Interviewer: The target is a cyclophilin-like fold protein from Furfurilactobacillus, possibly one domain of it: MLIMLSDTLTGSANQQSSNSNIVVQIGRQRFKATLNDSVAARNLQRKLPMSVKFCNSPGFEEKIADLKQPLRISGMTAGGNPDVGSIAYWSPDQRLVFYWGNVGYYQGIHIIGHFDGNKFRKTVQHLGPKQTVTIRATK

The starting design is a 76-residue minibinder: MSREAREIVAAVRAGPNDDFGKRFKAHALEVLEQQGAGQLTVFAVHDLYDLVKKNPDKVTEEQAEVVSRIRKLLAQ

The predicted pose of the binder on its target:
């Protein structure tokens, strides 16, 4: 684990204005992720830290969490094609989405970030229903 | 209609007949019928997926498997 939080923290000072590093904590595990510079991603970052409850999305390789407030999506595309490790906002129901598999293009999905590396995948796939996930910025 | 599509249709028809179950059957069968006829529309697919995504707590394990199988069928 040579490129851990310390390397990310060293590099994050130049990225705080447009991209941001975040930590997604699931139980005892912490996973690094990067928010992009989209309007929804910046709006999410301003609301960190947060705790959200994730649930299954039956039939889809994704996990979903309701947000308390909508994110801004002005100027973003109507939909997106997430990949494994994408973090997205589902605008119709105001949900945060973690992808652990390929689900394809969907209108209303707005990609806002991505997990760093692949260590997240099994943990996200096995998130229990209503499991609390904590998300925080890493300056 | 392919063998996989026919097996999915059988699974759909075997499912529950409560209010959500009836809606699920109607939307799933429409997608499968359109797909088998070479007439699949984005609207039919969106209607099925929207039903499921808006009601995650009502979807049975069997219905979730049906959705997964449909998605794989359509990705071919």
């Amino acid at each position: 684990m040579l490129i851990m939080l310390s390397d990310t923290l060293t590099g994050s000072a130049n990225q705080q204005s447009s991209n941001s590093n975040i930590v997604v904590q699931i139980g005892r595990q912490r996973f690094k992720a990067t928010l992009n510079d989209s309007v929804a991603a910046r709006n999410l970052q301003r609301k960190l830290p947060m705790s959200v409850k994730f649930c299954n999305s039956p039939g889809f390789e994704e996990k979903i969490a309701d947000l308390k407030q909508p994110l801004r999506i002005s100027g973003m595309t109507a939909g997106g094609n997430p990949d494994v490790g994408s973090i997205a906002y589902w605008s119709p129901d105001q949900r945060l989405v973690f992808y652990w598999g390929n689900v394809g293009y969907y209108q209303g999905i707005h990609i806002i970030g991505h997990f760093d590396g692949n260590k997240f995948r099994k943990t996200v796939q096995h998130l229990g229903p209503k499991q609390t996930v904590t998300i925080r910025a890493t300056k | 209609m392919s063998r996989e599509a026919r097996e999915i249709v059988a699974a759909v028809r075997a499912g529950p007949n409560d209010d959500f179950g009836k809606r699920f059957k109607a939307h799933a069968l429409e997608v499968l019928e359109q797909q088998g006829a070479g007439q699949l529309t984005v609207f039919a697919v969106h209607d099925l997926y929207d039903l499921v995504k808006k009601n995650p707590d009502k979807v049975t394990e069997e219905q979730a498997e049906v959705v997964s199988r449909i998605r794989k069928l359509l990705a071919q």

How does it sit?

Designer: Its third and fourth helices, and the loop joining them, lie against a site made mostly of target loops. Binder Y49, V52, K53, V67 and R71 gather around the target's F60, while binder H46, Y49, D50 and K53 meet the target's Y106. Binder K53 and R71 form salt bridges with target E62 and E61, respectively, and binder P56, V59 and A64 cover target P58. However plausible, all the structures and binding effects here are computed, not measured.

Interviewer: Does a binder mutant with S to N at position 68 and K to T at position 72 lose affinity?

Designer: Yes, it is predicted to lose affinity, so the starting design remains the parent. Both positions lie in helix 4. Residue 68 only grazes the target's G59 before and after, and residue 72 has no lasting contact either way. The contacts don't explain the decline.

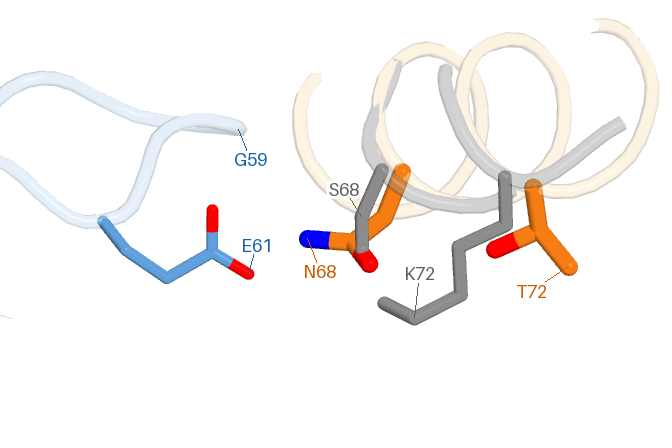
S to N at position 68 and K to T at position 72 near target G59 and E61, with old side chains gray, new ones orange and target residues blue. Each close-up shows one of several predicted models, with close polar atoms joined by dashes; the discussion ignores those that don't recur across predictions.

Interviewer: Do Y to W at position 49 and A to L at position 64 disrupt association?

Designer: Yes, severely in the prediction, which finds no reliable placement for the mutant. In the parent, Y49 rests against target F60 and Y106, and A64 against target P58. Both replacements are bulkier, so crowding is plausible at either site.

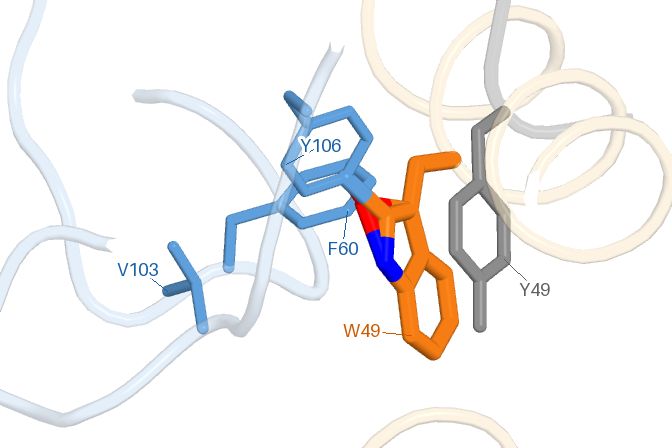
Y to W at position 49, with target F60, V103 and Y106.

Interviewer: If we introduce Y to F at position 49 and K to E at position 54, should we expect improvement?

Designer: No, expect a large decline, with no dependable bound structure. Phenylalanine keeps the ring at 49 but drops its hydroxyl. Binder K54, in helix 3, only brushes target D93 and R95, though a glutamate there might be repelled by D93. This pair alone can't separate the two effects.

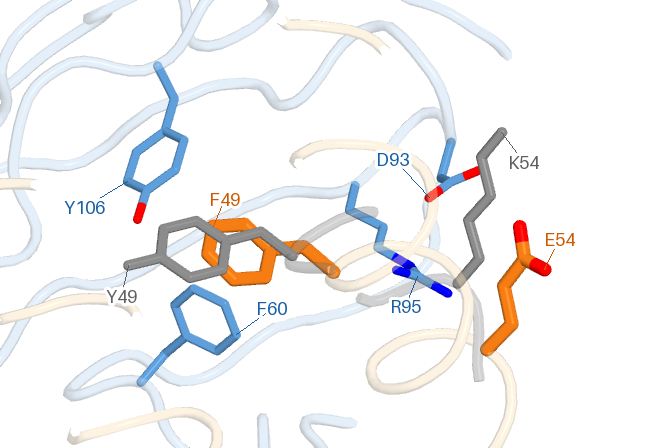
Y to F at position 49 and K to E at position 54, with target F60, D93, R95 and Y106.

Interviewer: Tell me whether D to A at position 50 with K to E at position 53 binds better or worse than the parent.

Designer: Far worse, by prediction, and its placement is uncertain. The parent has backbone hydrogen bonds linking D50 to target Y106 and K53 to target R95, and K53 also pairs with target E62. Glutamate would put like charges together there, a likely penalty, though the alanine may contribute.

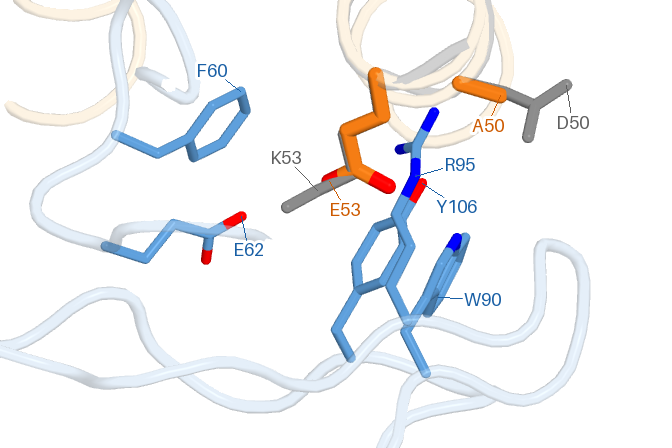
D to A at position 50 and K to E at position 53, laid onto the parent's pose, with target F60, E62, R95 and Y106.

Interviewer: Does the mutant with Y to S at position 49 and K to M at position 53 lose affinity?

Designer: Yes, the predicted loss is large, and no convincing complex emerges. Serine cannot cover target F60 and Y106 as a ring does. Methionine keeps a long, greasy chain but cannot form the salt bridge with target E62. Either loss could matter.

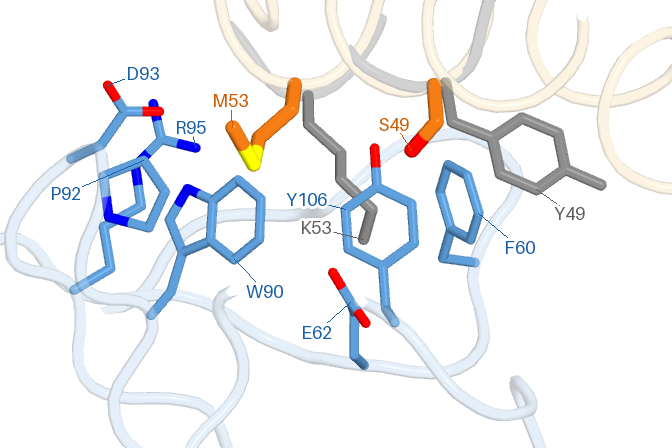
Y to S at position 49 and K to M at position 53, laid onto the parent's pose, with target F60, E62 and Y106.

Interviewer: Do H to Y at position 46 and Y to F at position 49 disrupt association?

Designer: No, predicted association is about the same, and the parent stays. Y46, in helix 3, keeps histidine's contact with target Y106 and adds a hydrogen bond to the backbone of target Q107. F49 still meets target F60 and Y106. The hydroxyl at 49 therefore looks dispensable, which casts suspicion on the earlier glutamate at 54, unless Y46 is compensating here.

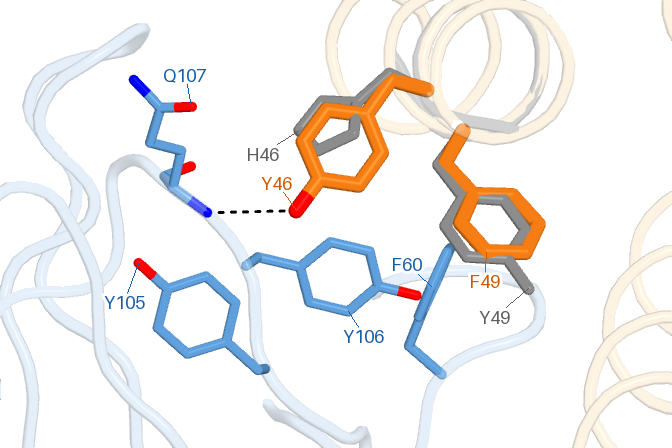
H to Y at position 46 and Y to F at position 49, with target F60, Y106 and Q107.

Interviewer: Should we expect improvement from D to V at position 50 and K to E at position 53?

Designer: No, expect a steep decline, with no trustworthy binding arrangement. Alanine and valine at 50 give the same result alongside E53, which fits repulsion from target E62. Still, both mutants also remove the aspartate beside target Y106.

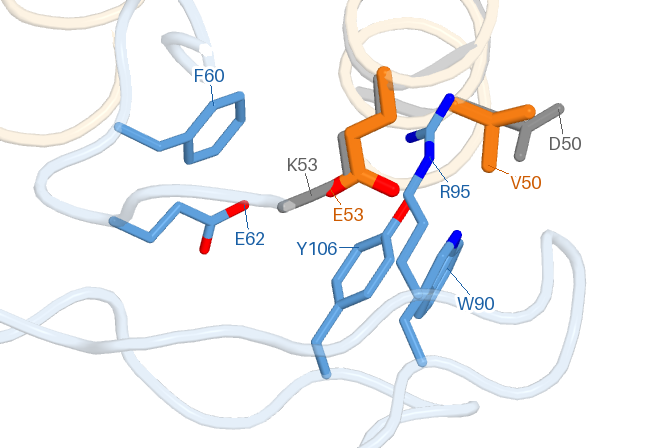
D to V at position 50 and K to E at position 53, laid onto the parent's pose, with target F60, E62, R95 and Y106.

Interviewer: Do R to E at position 23 and H to R at position 46 leave binding better or worse?

Designer: Far better, as predicted, and this mutant becomes the parent. H46 leaned on target Y106, whereas R46 lies along target Q107 and hydrogen-bonds to its backbone. Binder K53 also gains contact with target W90. Arginine's reach may help, but Y46 made a backbone bond to Q107 too, without a net gain. Residue 23, in helix 2, has no stable target contact either way, yet could act indirectly.

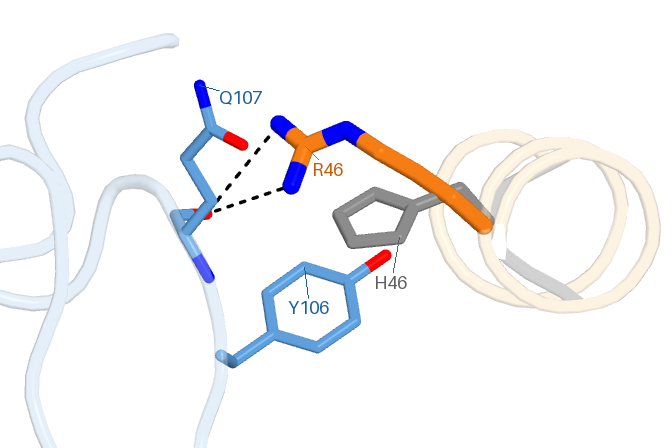
H to R at position 46, with target Y106 and Q107.

Interviewer: Does the mutant with K to R at position 54 and V to A at position 67 lose affinity?

Designer: Yes, a large loss is predicted, and the binder's position becomes unclear. The parent's V67, in helix 4, sits against target G59 and F60, so alanine might leave a gap. K54 only skims target P92, D93 and R95, and arginine keeps its charge, but can't be excluded as a cause.

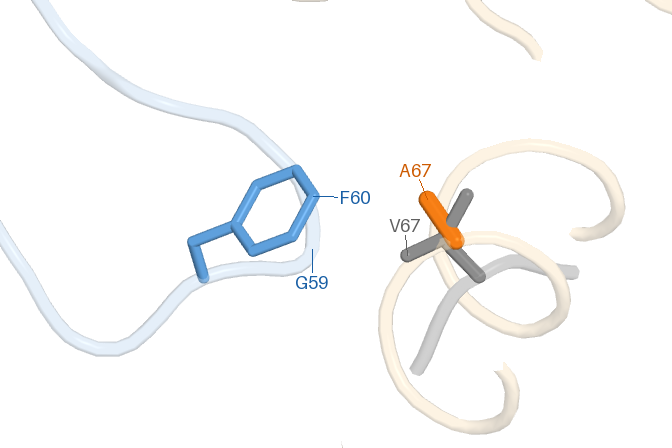
V to A at position 67, with target G59 and F60.

Interviewer: Do R to Q at position 46 and P to Y at position 56 disrupt association?

Designer: Yes, predicted association weakens. Q46 rests on target Y106 and gives up the hold on target Q107. In the binder's loop, Y56 keeps proline's contacts with target P58, I64 and R95 and adds C55. Binder K54 gains a salt bridge with target D93, but binder V52 leaves target F60. I infer that the gains at the edge don't repay these losses.

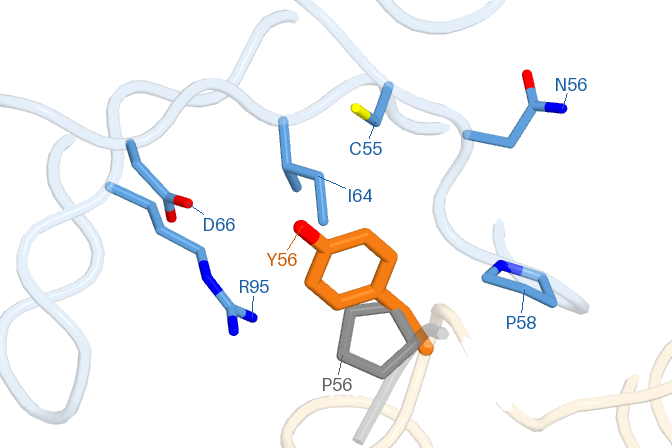
P to Y at position 56, with target C55, P58, I64 and R95.

Interviewer: If we introduce Q to H at position 35 and K to R at position 53, should we expect improvement?

Designer: Yes, improvement is expected, and this is the new parent. R53 keeps lysine's contacts with target F60 and Y106, the salt bridge with E62 and the backbone bond with R95, but not the W90 contact. Binder R46 loses its hold on target Q107, and binder P56 leaves target P58. Residue 35, in helix 2, makes no sustained contact before or after. Arginine's broad charged group may suit the site, but the contacts don't account for the gain.

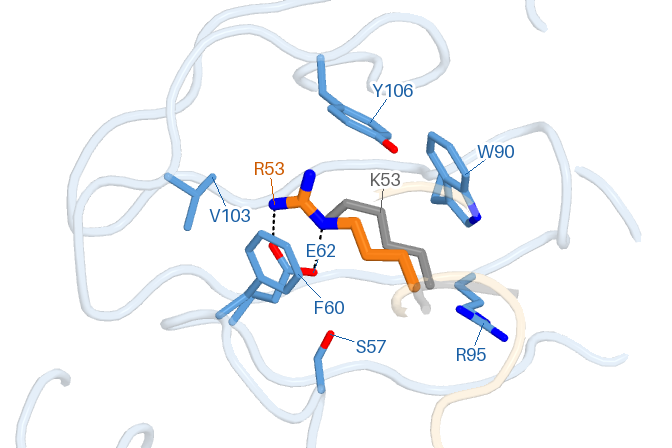
K to R at position 53, with target F60, E62, W90, R95 and Y106.

Interviewer: Is binding better or worse with R to L at position 46 and V to I at position 67?

Designer: Far worse, in the prediction. L46 settles against target Y106, which R46 only grazes in this parent, and I67 keeps valine's contacts with target G59 and F60. However, binder D50 loses its backbone hydrogen bond with Y106. Either side chain might nudge the helices out of position.

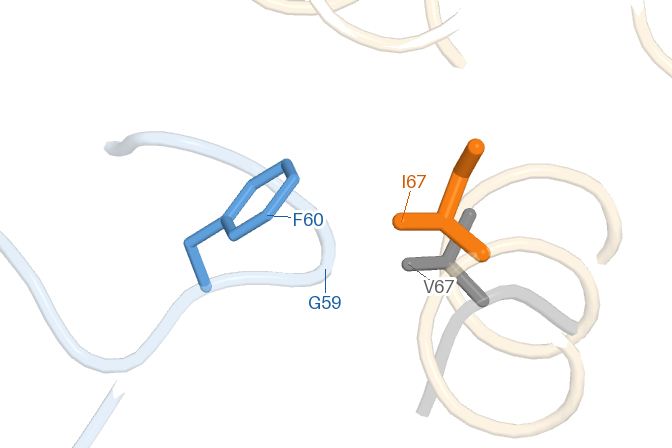
V to I at position 67, with target G59 and F60.

Interviewer: Does the mutant with R to F at position 46 and R to E at position 53 lose affinity?

Designer: Yes, predicted affinity falls sharply, with no credible docking. R46 has little contact to lose here, whereas R53 lies against target F60 and Y106 and pairs with E62. Charge reversal is again the likelier cause, though it isn't isolated.

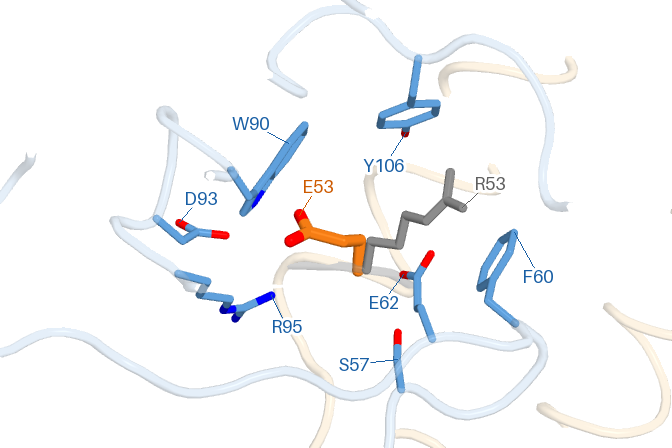
R to E at position 53, laid onto the parent's pose, with target F60, E62, R95 and Y106.

Interviewer: Do R to N at position 53 and A to H at position 64 disrupt association?

Designer: Yes, the predicted disruption is severe, leaving the complex ill-defined. Asparagine is short and neutral, so it cannot replace arginine's salt bridge with target E62. Histidine may also crowd target P58, where alanine fits.

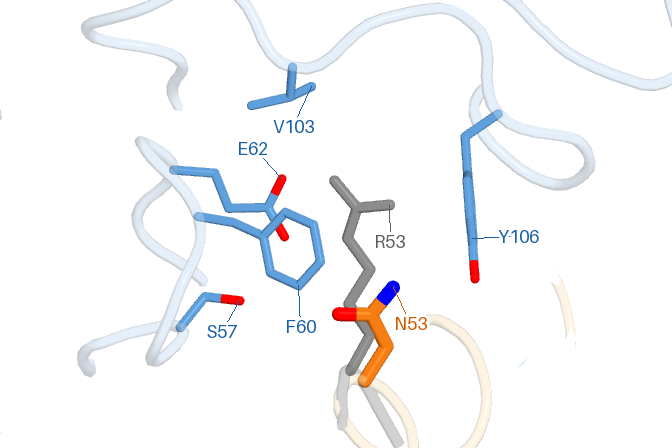
R to N at position 53, laid onto the parent's pose, with target F60, E62 and Y106.

Interviewer: Should we expect improvement from S to E at position 68 and R to Q at position 71?

Designer: No, expect a decline. E68 makes fuller contact with target G59 than serine does. Q71, also in helix 4, still touches target F60 and bonds to the G59 backbone, but loses arginine's bond to the N102 backbone and salt bridge with E61. Those losses, or the added negative charge near E61, could explain it.

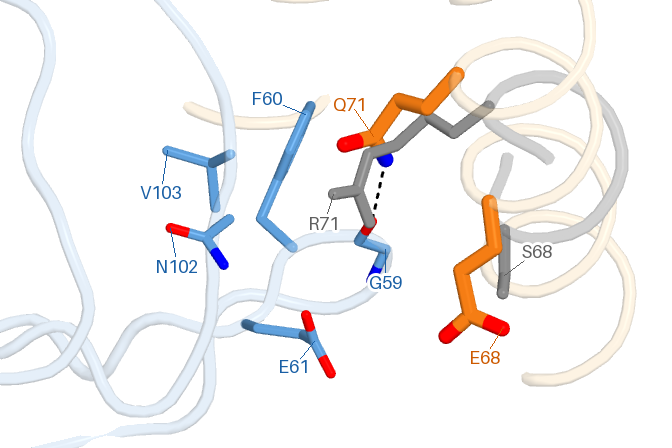
S to E at position 68 and R to Q at position 71, with target G59, F60, E61 and N102.

Interviewer: Tell me whether P to F at position 56 with V to I at position 59 binds better or worse.

Designer: Far worse, by prediction, with no well-supported placement. In the parent's loop, P56 touches target I64 and V59 touches target P58. Both replacements are larger, and removing proline frees the backbone, so the turn may lose its fit.

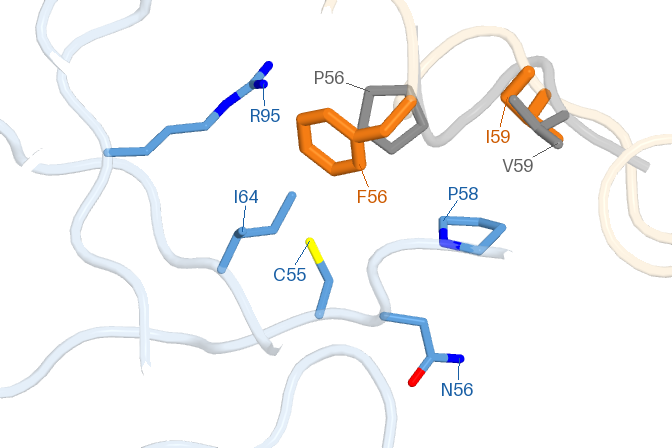
P to F at position 56 and V to I at position 59, with target P58 and I64.

Interviewer: Does the mutant with D to R at position 47 and S to A at position 68 lose affinity?

Designer: No, it is predicted to gain affinity, and becomes the parent. Residue 47, in helix 3, has no persistent target contact either way, and A68 only brushes target G59, as serine did. Yet binder R46 regains its contact and backbone hydrogen bond with target Q107. Changing the neighboring charge may redirect R46, and alanine may steady helix 4, but neither effect is isolated.

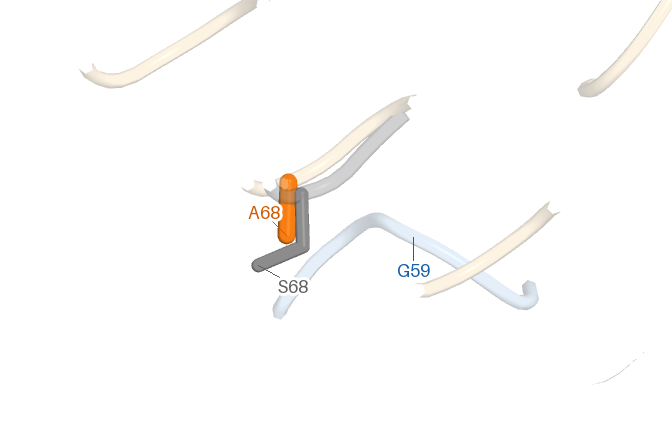
S to A at position 68, with target G59.

Interviewer: Do P to Y at position 56 and A to W at position 64 disrupt association?

Designer: Yes, drastically in the prediction, and no clear bound arrangement remains. The parent's P56 meets target I64, and its A64 meets target P58. An earlier mutant with Y56 declined but still docked, so tryptophan may be the greater problem. Leucine and histidine at 64 accompanied similar collapses, which suggests little room there.

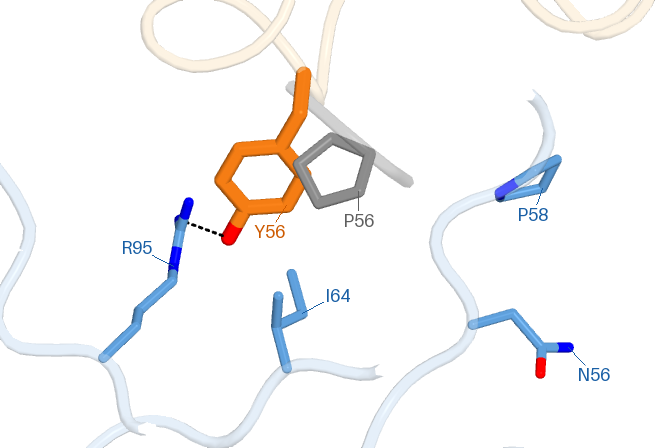
P to Y at position 56, with target P58, I64 and R95.

Interviewer: If we introduce V to I at position 52 and A to G at position 68, should we expect improvement?

Designer: No, expect no meaningful change, so the parent stays. I52, in helix 3, rests against target F60 as valine does, and G68 gives up only a glancing touch with target G59. Both seem tolerated, unless their effects cancel.

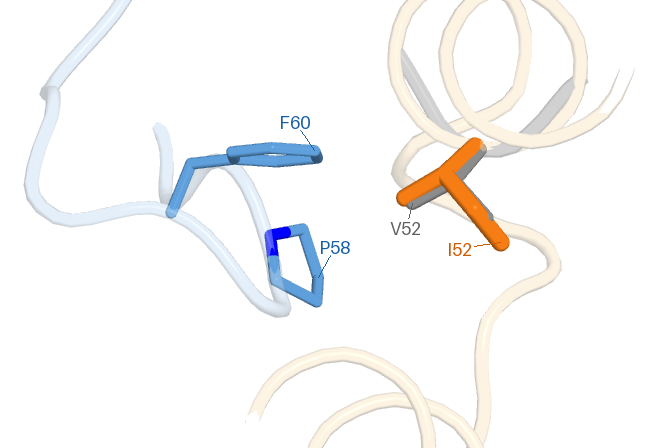
V to I at position 52, with target P58 and F60.

Interviewer: Which design is best overall?

Designer: The current parent, which has a confidently modelled interface and far better predicted binding than the start. It carries R to E at position 23, Q to H at 35, H to R at 46, D to R at 47, K to R at 53 and S to A at 68: MSREAREIVAAVRAGPNDDFGKEFKAHALEVLEQHGAGQLTVFAVRRLYDLVRKNPDKVTEEQAEVVARIRKLLAQ

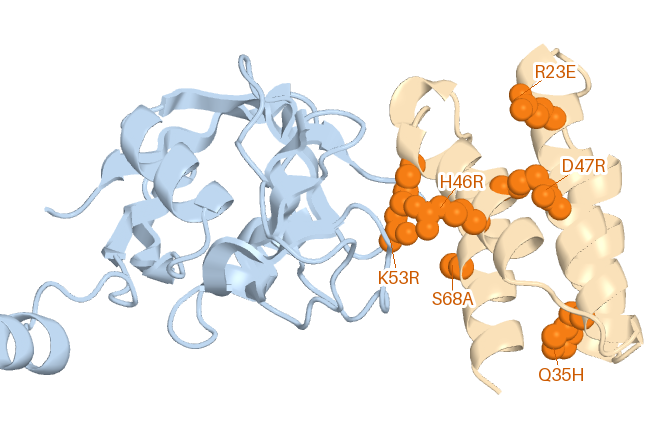
The whole final complex, with the target pale blue, the binder pale orange and side chains that differ from the start as orange spheres.

Interviewer: What does this target want from a binder?

Designer: The predictions favor a close hydrophobic fit around target F60 and Y106, flanked by long, positive side chains. On the binder, that means tyrosine or phenylalanine at 49, valine or isoleucine at 52, and valine at 67. Arginine at 53 and 71 pairs with target E62 and E61, arginine at 46 reaches the backbone of target Q107, and aspartate at 50 hydrogen-bonds with target Y106. Binder P56, V59 and A64 provide compact cover for target I64 and P58.

The predictions disfavor losing the positive charge at 53 or 71, placing an acid at 54, resizing 67, and adding bulk at 49, 56 or 64. Because the mutations come in pairs, these preferences remain inferences about the individual positions.